The target is a helix-turn-helix type 11 domain-containing protein from a Chlamydiia bacterium, and the sequence used here may be just one domain of it.

Target sequence: MQEHPFHLQELFKKGPKVTLTDQEIADALGISVECVRRYRKQDVEQGFIFVDEAHSSYYLSPIGFERVQDLRIRYYRIFS

The binder is a helical minibinder of 76 residues, starting from this sequence: MSKKLEELLRLAEEKARRESPEAVRAVRELVRKLESGKASMEEALWAAARAAKKIPSLSRREKIELYAAVFKEAIQ

The predicted pose of the binder on its target:
């Protein structure tokens, strides 16, 4: 799968915790459920997110938070 | 605390001792928060991130493992 550069920013735009089913994430990002599962696996492996299976929740890690902030800074600089 | 987390905290403190007294204090603060059982998941993760920033010799893999172990400990 090609990297989607903004999936972390879009998924966590309202905060560092998301409680959504795989289908709800798929609808929110406009991708298939298979892509959601692949992104989740990649993001966990890269250390960008944590998964709390007991509460169906995803958390943005410190590494993931820095990635999102870096993307926001790059777009601010380009646009300004 | 889990055995994995204890090993990672020992590694972090060992590396922190080579960096600065501030790094050692940051690791010890993280340990105290985890042992208290009163820190939220967010508080514990940010304490871990503050400590890791003071320890450049922690590899990216070691940071990933540390944060994951801290997360699992904090949500128990």
């Amino acid at each position: 799968m090609q990297e989607h550069p903004f999936h972390l920013q879009e998924l966590f735009k309202k905060g560092p915790k998301v409680t959504l089913t795989d289908q709800e994430i798929a609808d929110a990002l406009g991708i298939s459920v298979e892509c959601v599962r692949r992104y989740r696996k990649q993001d966990v492996e890269q250390g960008f997110i944590f998964v709390d299976e007991a509460h169906s929740s995803y958390y943005l890690s410190p590494i993931g938070f820095e990635r999102v902030q870096d993307l926001r800074i790059r777009y601010y600089r380009i646009f300004s | 605390m889990s055995k994995k987390l204890e090993e990672l905290l020992r590694l972090a403190e060992e590396k922190a001792r080579r960096e600065s007294p501030e790094a050692v204090r940051a690791v010890r603060e993280l340990v105290r928060k985890l042992e208290s059982g009163k820190a939220s998941m967010e508080e514990a993760l940010w304490a871990a991130a503050r400590a890791a920033k003071k320890i450049p010799s922690l590899s990216r893999r070691e940071k990933i493992e540390l944060y994951a172990a801290v997360f699992k400990e904090a949500i128990q």

The target's site combines strand residues (Phe50, Val51, Asp52, Tyr59, Leu60), helix residues (Glu45, Gln46, Pro62, Ile63) and loop residues (Gly47, Phe48, Ser61). The binder faces it with its third helix (Met41, Leu45, Ala49) and its fourth (Arg60, Ile64, Tyr67, Phe71).

All structures and effects on binding here are a prediction model's estimates, not measurements. Each mutant is made from the working design, the best binder so far, and compared with it. Edits always refer to binder residues.

Problem: Where does the mutant with Arg60Gly and Ala68Asn land relative to the starting design?

Solution: Below it, in the prediction. Binder Arg60 hydrogen-bonds to the backbone of target Gln46, and Ala68 grazes target Phe50. The mutant has no reliable pose, so its contacts are unknown. Glycine has no side chain to make that bond, and asparagine puts a polar group beside a ring; either could be responsible.

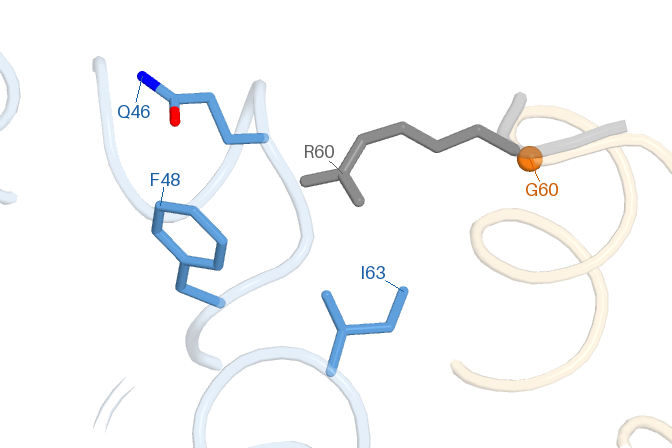
Arg60Gly near target Gln46, Phe48 and Ile63, with the old side chain gray, the new one orange and the target's residues blue. These views use one predicted model apiece and draw its polar contacts as dashes; the description keeps to bonds found in a majority of the models.

Problem: Say whether Tyr67Leu with Phe71His is predicted to hurt or help binding.

Solution: It hurts greatly. Binder Tyr67 rests on target Phe50, Pro62 and Ile63, while Phe71 covers target Phe50, Val51 and Tyr59. The model cannot place the mutant with confidence, perhaps because a smaller side chain and a more polar ring suit this hydrophobic patch poorly.

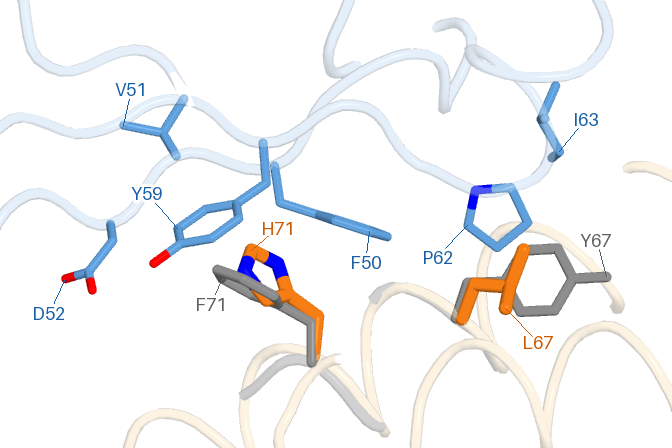
Tyr67Leu and Phe71His, laid onto the earlier pose, with target Phe50, Tyr59, Pro62 and Ile63.

Problem: Would Glu42Val with Phe71Val change the predicted binding?

Solution: Yes, it becomes much weaker. Binder Glu42 only brushes target Tyr59, whereas Phe71 is well engaged. No dependable pose emerges. Shrinking the ring to valine is the likelier cause, though the pair cannot establish that.

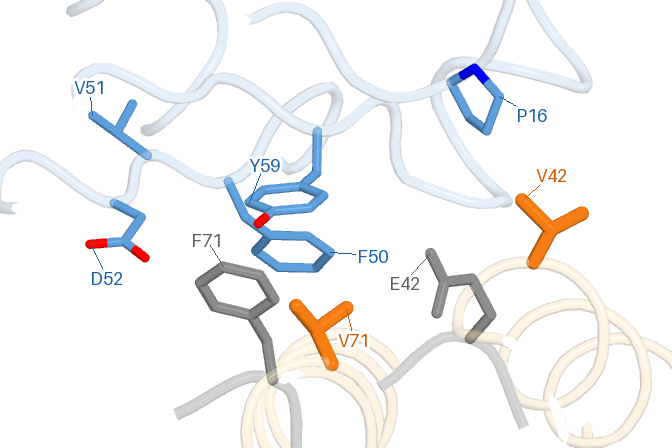
Glu42Val and Phe71Val near target Pro16, Phe50, Val51 and Tyr59.

Problem: Should the mutant with Ala49Pro and Ile75Thr be considered a downgrade?

Solution: Yes, a predicted downgrade. Binder Ala49 sits against target Pro62, and Ile75 just reaches target Asp52. The mutant's placement is uncertain. Proline may distort the third helix, and threonine offers less nonpolar surface than isoleucine.

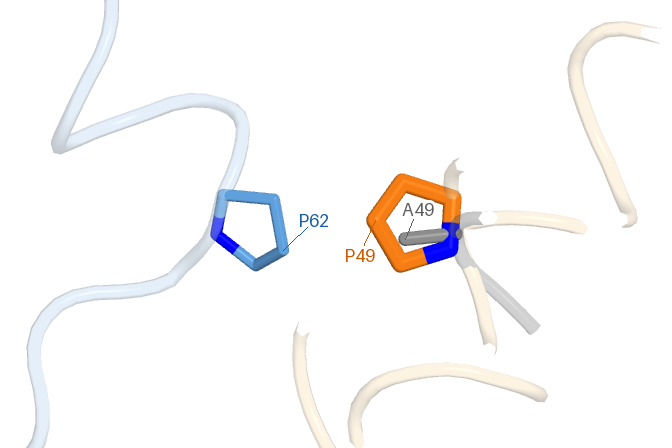
Ala49Pro beside target Pro62.

Problem: Where does the mutant with Glu42His and Ile75Leu land?

Solution: Above the working design, by prediction. Binder position 42 trades a glancing touch on target Tyr59 for packing against target Pro16, a natural partner for a flat ring. Leu75 settles against target Asp52, which isoleucine hardly reached. Either edit could supply the gain, and both enter the working design.

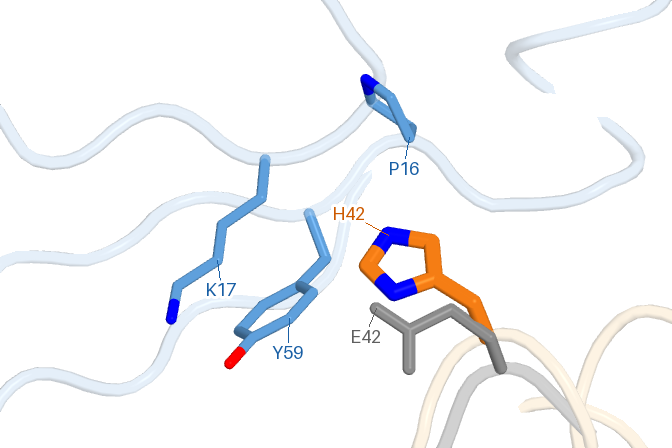
Glu42His with target Pro16, Lys17 and Tyr59.

Problem: Say whether Ala68Lys with Phe71Val is expected to hurt or help.

Solution: It hurts badly. Binder Ala68 lies at the edge of target Phe50, and Phe71 now rests on target Phe50 and Tyr59. The mutant finds no convincing pose. Valine again removes the ring, but a long, charged lysine may also be unwelcome here.

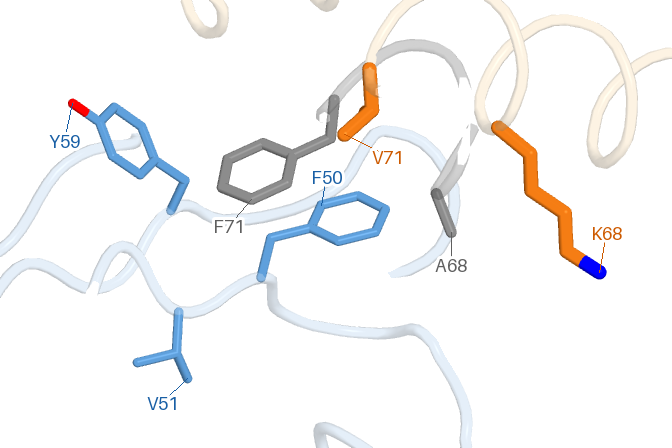
Ala68Lys and Phe71Val with target Phe50, Val51 and Tyr59.

Problem: Would Tyr67Lys alone make the binder bind any differently?

Solution: Yes, far more weakly, the model predicts. Binder Tyr67 spans target Phe50, Pro62 and Ile63, and with lysine the pose becomes unreliable. This edit stands alone, so the loss belongs to position 67. A flexible, charged chain is presumably a poor substitute for a broad ring on these nonpolar residues.

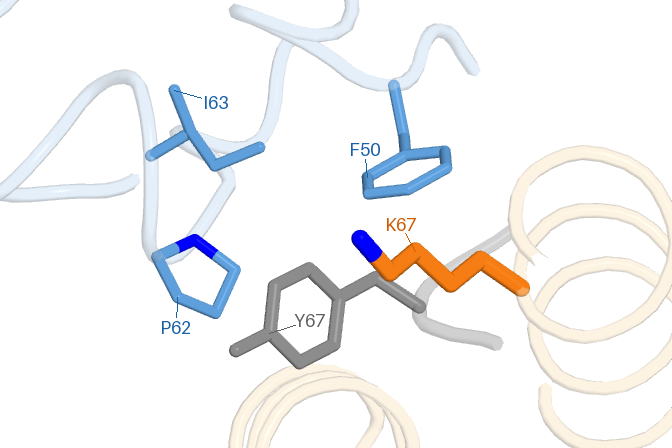
Tyr67Lys with target Phe50, Pro62 and Ile63.

Problem: We would like to know whether Leu75Val counts as a downgrade.

Solution: Yes, in the computed comparison. Binder Leu75 leans on target Asp52, but valine keeps no consistent contact with the target. Reach and shape seem to matter: valine is shorter and, like the original isoleucine, branches close to the backbone.

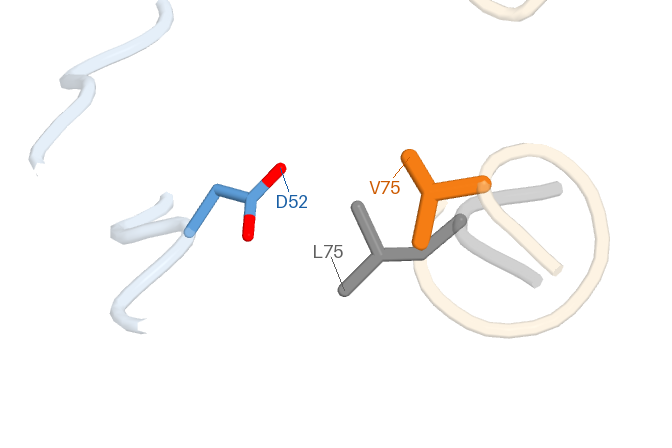
Leu75Val beside target Asp52.

Problem: Where does the mutant with Phe71Pro and Leu75Ile fall?

Solution: Below the working design, as modelled. The edits replace the binder's ring on target Phe50 and Tyr59 and its leucine on target Asp52, and no trustworthy pose remains. Proline may bend the fourth helix, while isoleucine restores a residue that made little contact before.

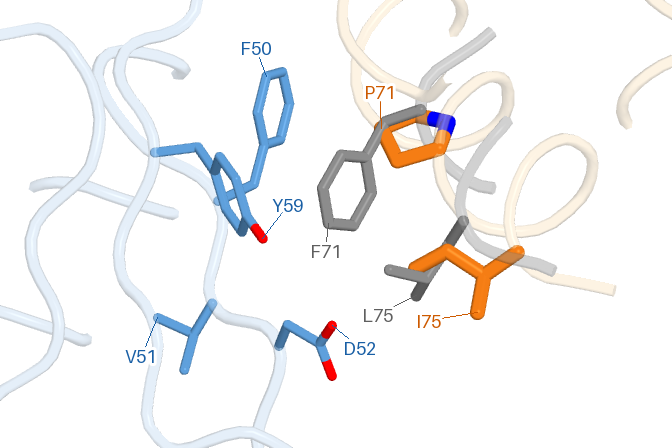
Phe71Pro and Leu75Ile with target Phe50, Val51, Asp52 and Tyr59.

Problem: Say whether Ile64Pro hurts or helps in the model.

Solution: It hurts. Binder Ile64 lies against target Gly47 and Ile63; proline keeps only Ile63. Binder Arg60 also loses its hydrogen bond to target Gln46. Proline lacks the backbone NH that would bond to residue 60, a helical turn earlier, so a local distortion could explain both losses.

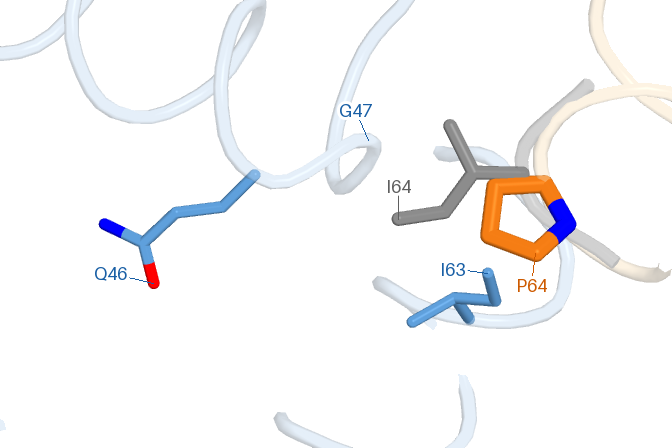
Ile64Pro with target Gln46, Gly47 and Ile63.

Problem: Would Leu45Gln with Ala68Ile alter the expected binding?

Solution: Yes, it weakens. Binder Leu45 touches target Phe50 and Pro62 in the working design, but glutamine retains only Pro62. Ile68 meanwhile meets target Phe50 more fully than alanine did. The polar edit may cost more than that contact returns, or isoleucine may crowd the interface.

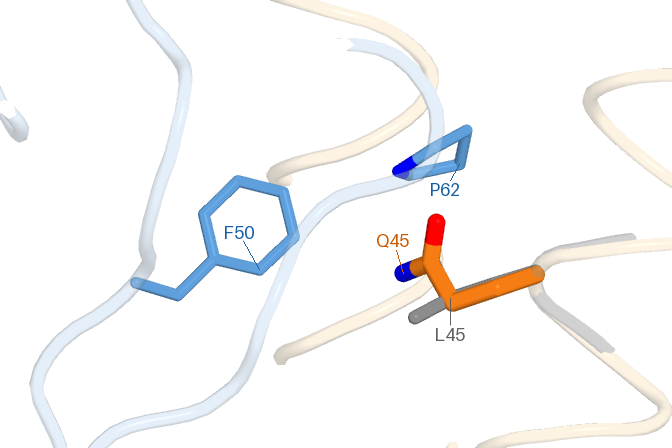
Leu45Gln with target Phe50 and Pro62, the old binder laid onto the new pose.

Problem: Is the mutant with Arg60Lys and Phe71Glu a downgrade?

Solution: Yes, a large predicted one. Binder Arg60 bonds to the backbone of target Gln46, and Phe71 lies on target Phe50 and Tyr59. The model cannot settle on a pose for the mutant. Lysine keeps the charge but changes the bonding geometry, and glutamate brings a charge to an aromatic surface.

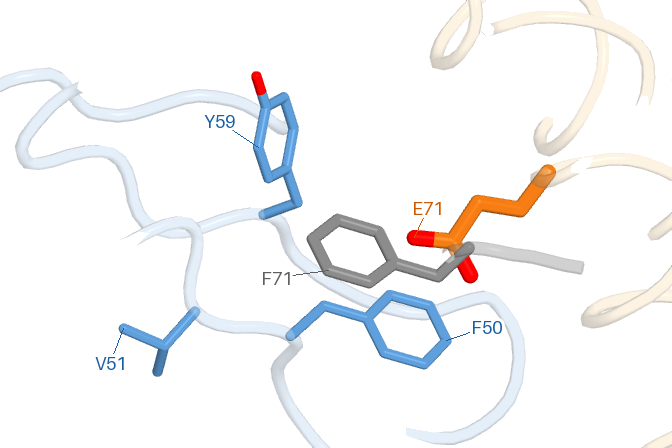
Phe71Glu with target Phe50, Val51 and Tyr59.

Problem: Where does the mutant with Leu45Gly and Leu75Glu stand?

Solution: Far below the working design, by prediction. The binder gives up one leucine on target Phe50 and Pro62 and another on target Asp52, and its placement becomes doubtful. Glycine probably leaves a gap, and glutamate may repel the aspartate.

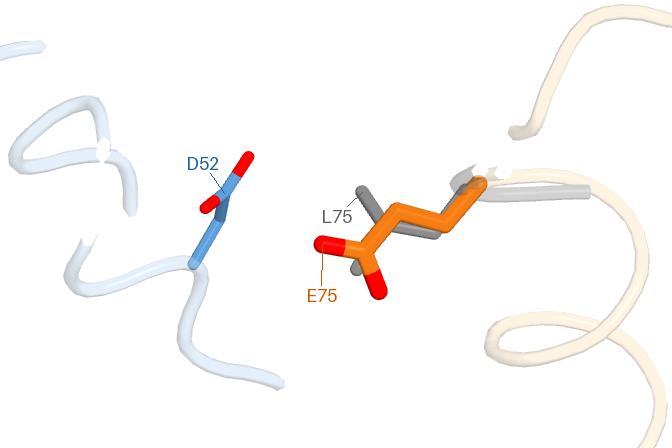
Leu75Glu beside target Asp52, laid onto the earlier pose.

Problem: Say whether Arg60Lys with Phe71Leu is computed to hurt or help.

Solution: It hurts severely. The binder's links to target Gln46, Phe50 and Tyr59 are again at stake, and no clear pose results. Leucine is hydrophobic, so greasiness alone may not be enough at position 71, but the accompanying lysine prevents a firm conclusion.

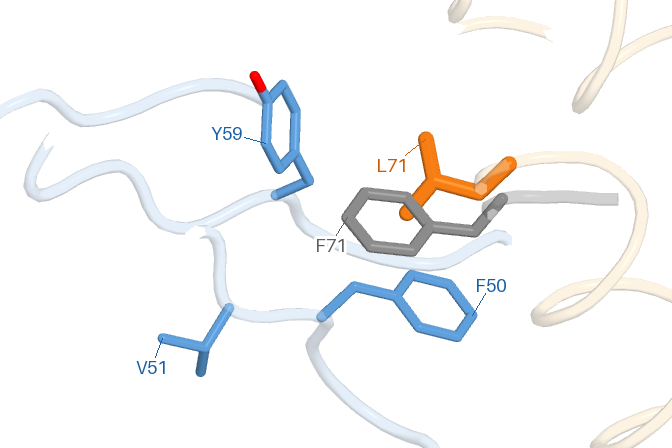
Phe71Leu with target Phe50, Val51 and Tyr59.

Problem: Would Arg60His with Ile64Thr leave the binder binding any differently?

Solution: Yes, much more weakly in the prediction, which offers no secure pose. Histidine may be too short to reach target Gln46 as arginine does. Threonine makes the binder more polar where Ile64 meets target Gly47 and Ile63.

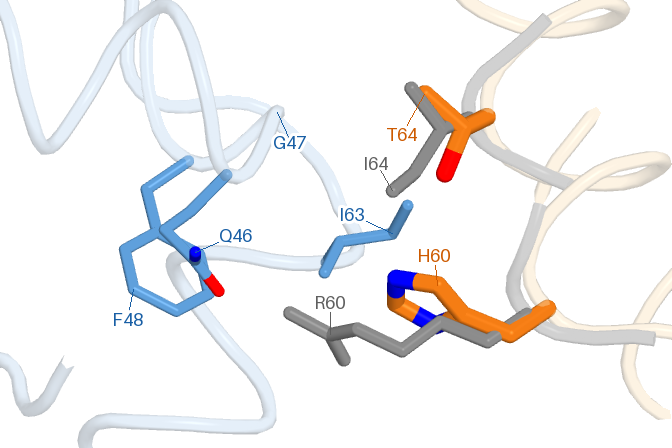
Arg60His and Ile64Thr with target Gln46, Gly47, Phe48 and Ile63.

Problem: We would like to know whether Leu45Phe should be considered a downgrade.

Solution: No, a predicted upgrade. Binder Phe45 keeps leucine's contacts with target Phe50 and Pro62 and adds target Ser61. Elsewhere, binder Ala68 closes onto target Phe50 and Phe71 reaches target Asp52, although Ile64 leaves target Ile63. The larger ring seems to fill this spot better and reseat the binder. Phe45 joins the working design.

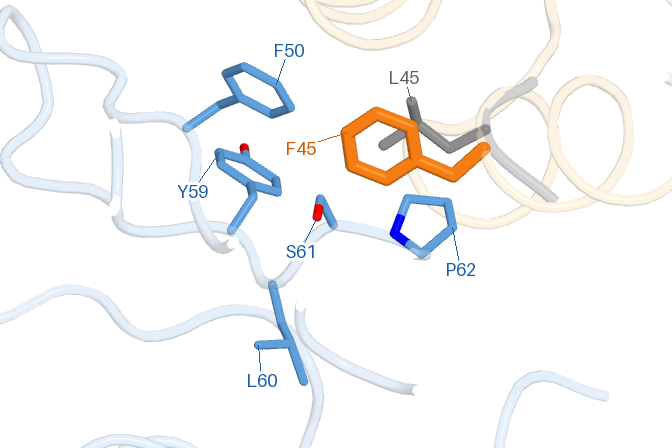
Leu45Phe with target Phe50, Tyr59, Leu60, Ser61 and Pro62.

Problem: Where does the mutant with Lys3Glu and Ala74Val land?

Solution: Above the working design, as computed. Neither binder position, in the first and fourth helices respectively, touches the target steadily before or after, so contacts do not explain the gain. Both edits are carried forward.

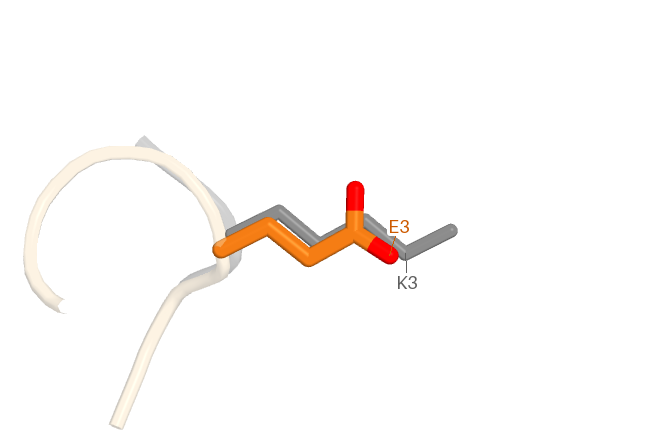
Lys3Glu, with no target residue close enough to be drawn.

Problem: Say whether Phe45Leu with Arg61Asn is predicted to hurt or help.

Solution: It hurts a great deal. Binder Leu45 holds target Phe50 but lets go of Ser61 and Pro62, and binder Ala68 loses its packing on Phe50. Asn61 drops arginine's faint contact with target Glu45. The result fits the earlier gain from phenylalanine, though losing a positive charge near a glutamate may contribute.

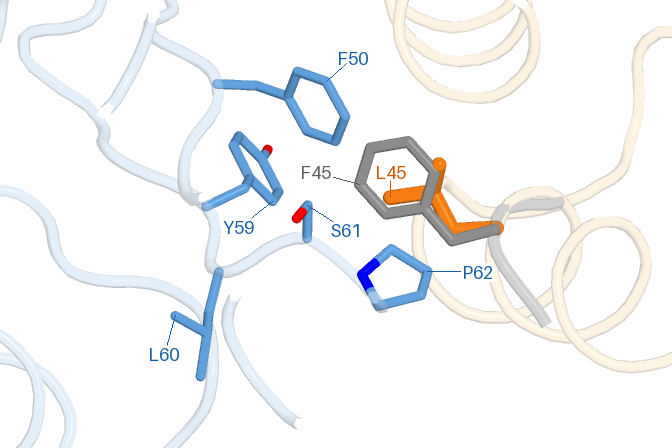
Phe45Leu with target Phe50, Tyr59, Leu60, Ser61 and Pro62.

Problem: Would Arg61Leu with Phe71Glu change the modelled binding?

Solution: Yes, it becomes far weaker. Binder Arg61 only skims target Glu45, while Phe71 covers target Phe50, Val51, Asp52 and Tyr59. The mutant cannot be placed reliably. Glutamate among nonpolar residues and beside an aspartate is the likelier cause, though it is not isolated.

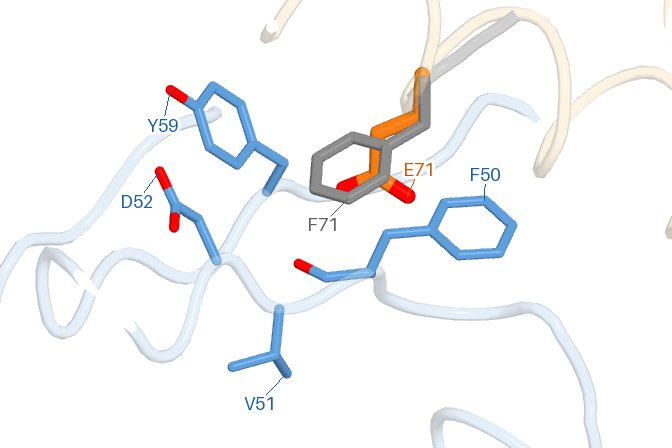
Phe71Glu, laid onto the earlier pose, with target Phe50, Val51, Asp52 and Tyr59.

The best design overall is the working design carrying Lys3Glu, Glu42His, Leu45Phe, Ala74Val and Ile75Leu. It has a confidently modelled interface and is predicted to bind far better than the start.

Final sequence: MSEKLEELLRLAEEKARRESPEAVRAVRELVRKLESGKASMHEAFWAAARAAKKIPSLSRREKIELYAAVFKEVLQ

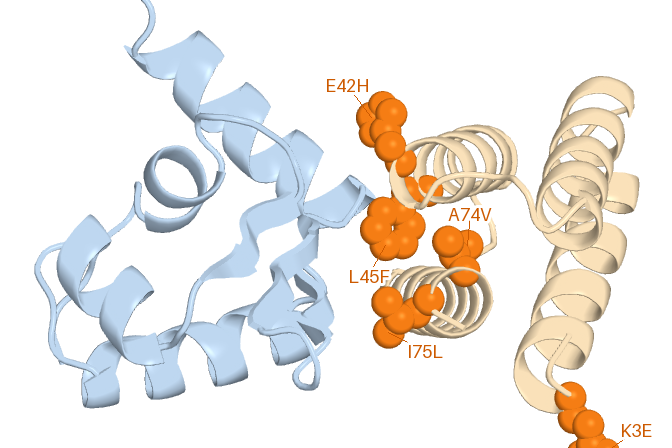
The final complex, with the target pale blue, the binder pale orange and the side chains that differ from the start as orange spheres.

For this target, the predictions favor aromatic rings gathered around its Phe50. Binder Phe45 also covers target Ser61 and Pro62, Tyr67 covers Pro62 and Ile63, and Phe71 covers Val51, Asp52 and Tyr59. Single edits support the first two; every replacement of Phe71 fares worse, but always alongside another edit.

Around that core, the predictions favor leucine at binder position 75 to reach target Asp52, isoleucine at 64 against target Gly47, and arginine at 60 for the backbone of target Gln46, although Arg60 is never edited alone. Small alanines at 49 and 68 fit against target Pro62 and Phe50, and binder Met41 rests on target Tyr59. His42 belongs to an improving pair, but its contact with target Pro16 is not among those of the final interface. The changes to avoid, by these predictions, are smaller, polar or charged replacements for the core rings, a shorter side chain at 75, and proline or glycine at the contact positions of the binding helices.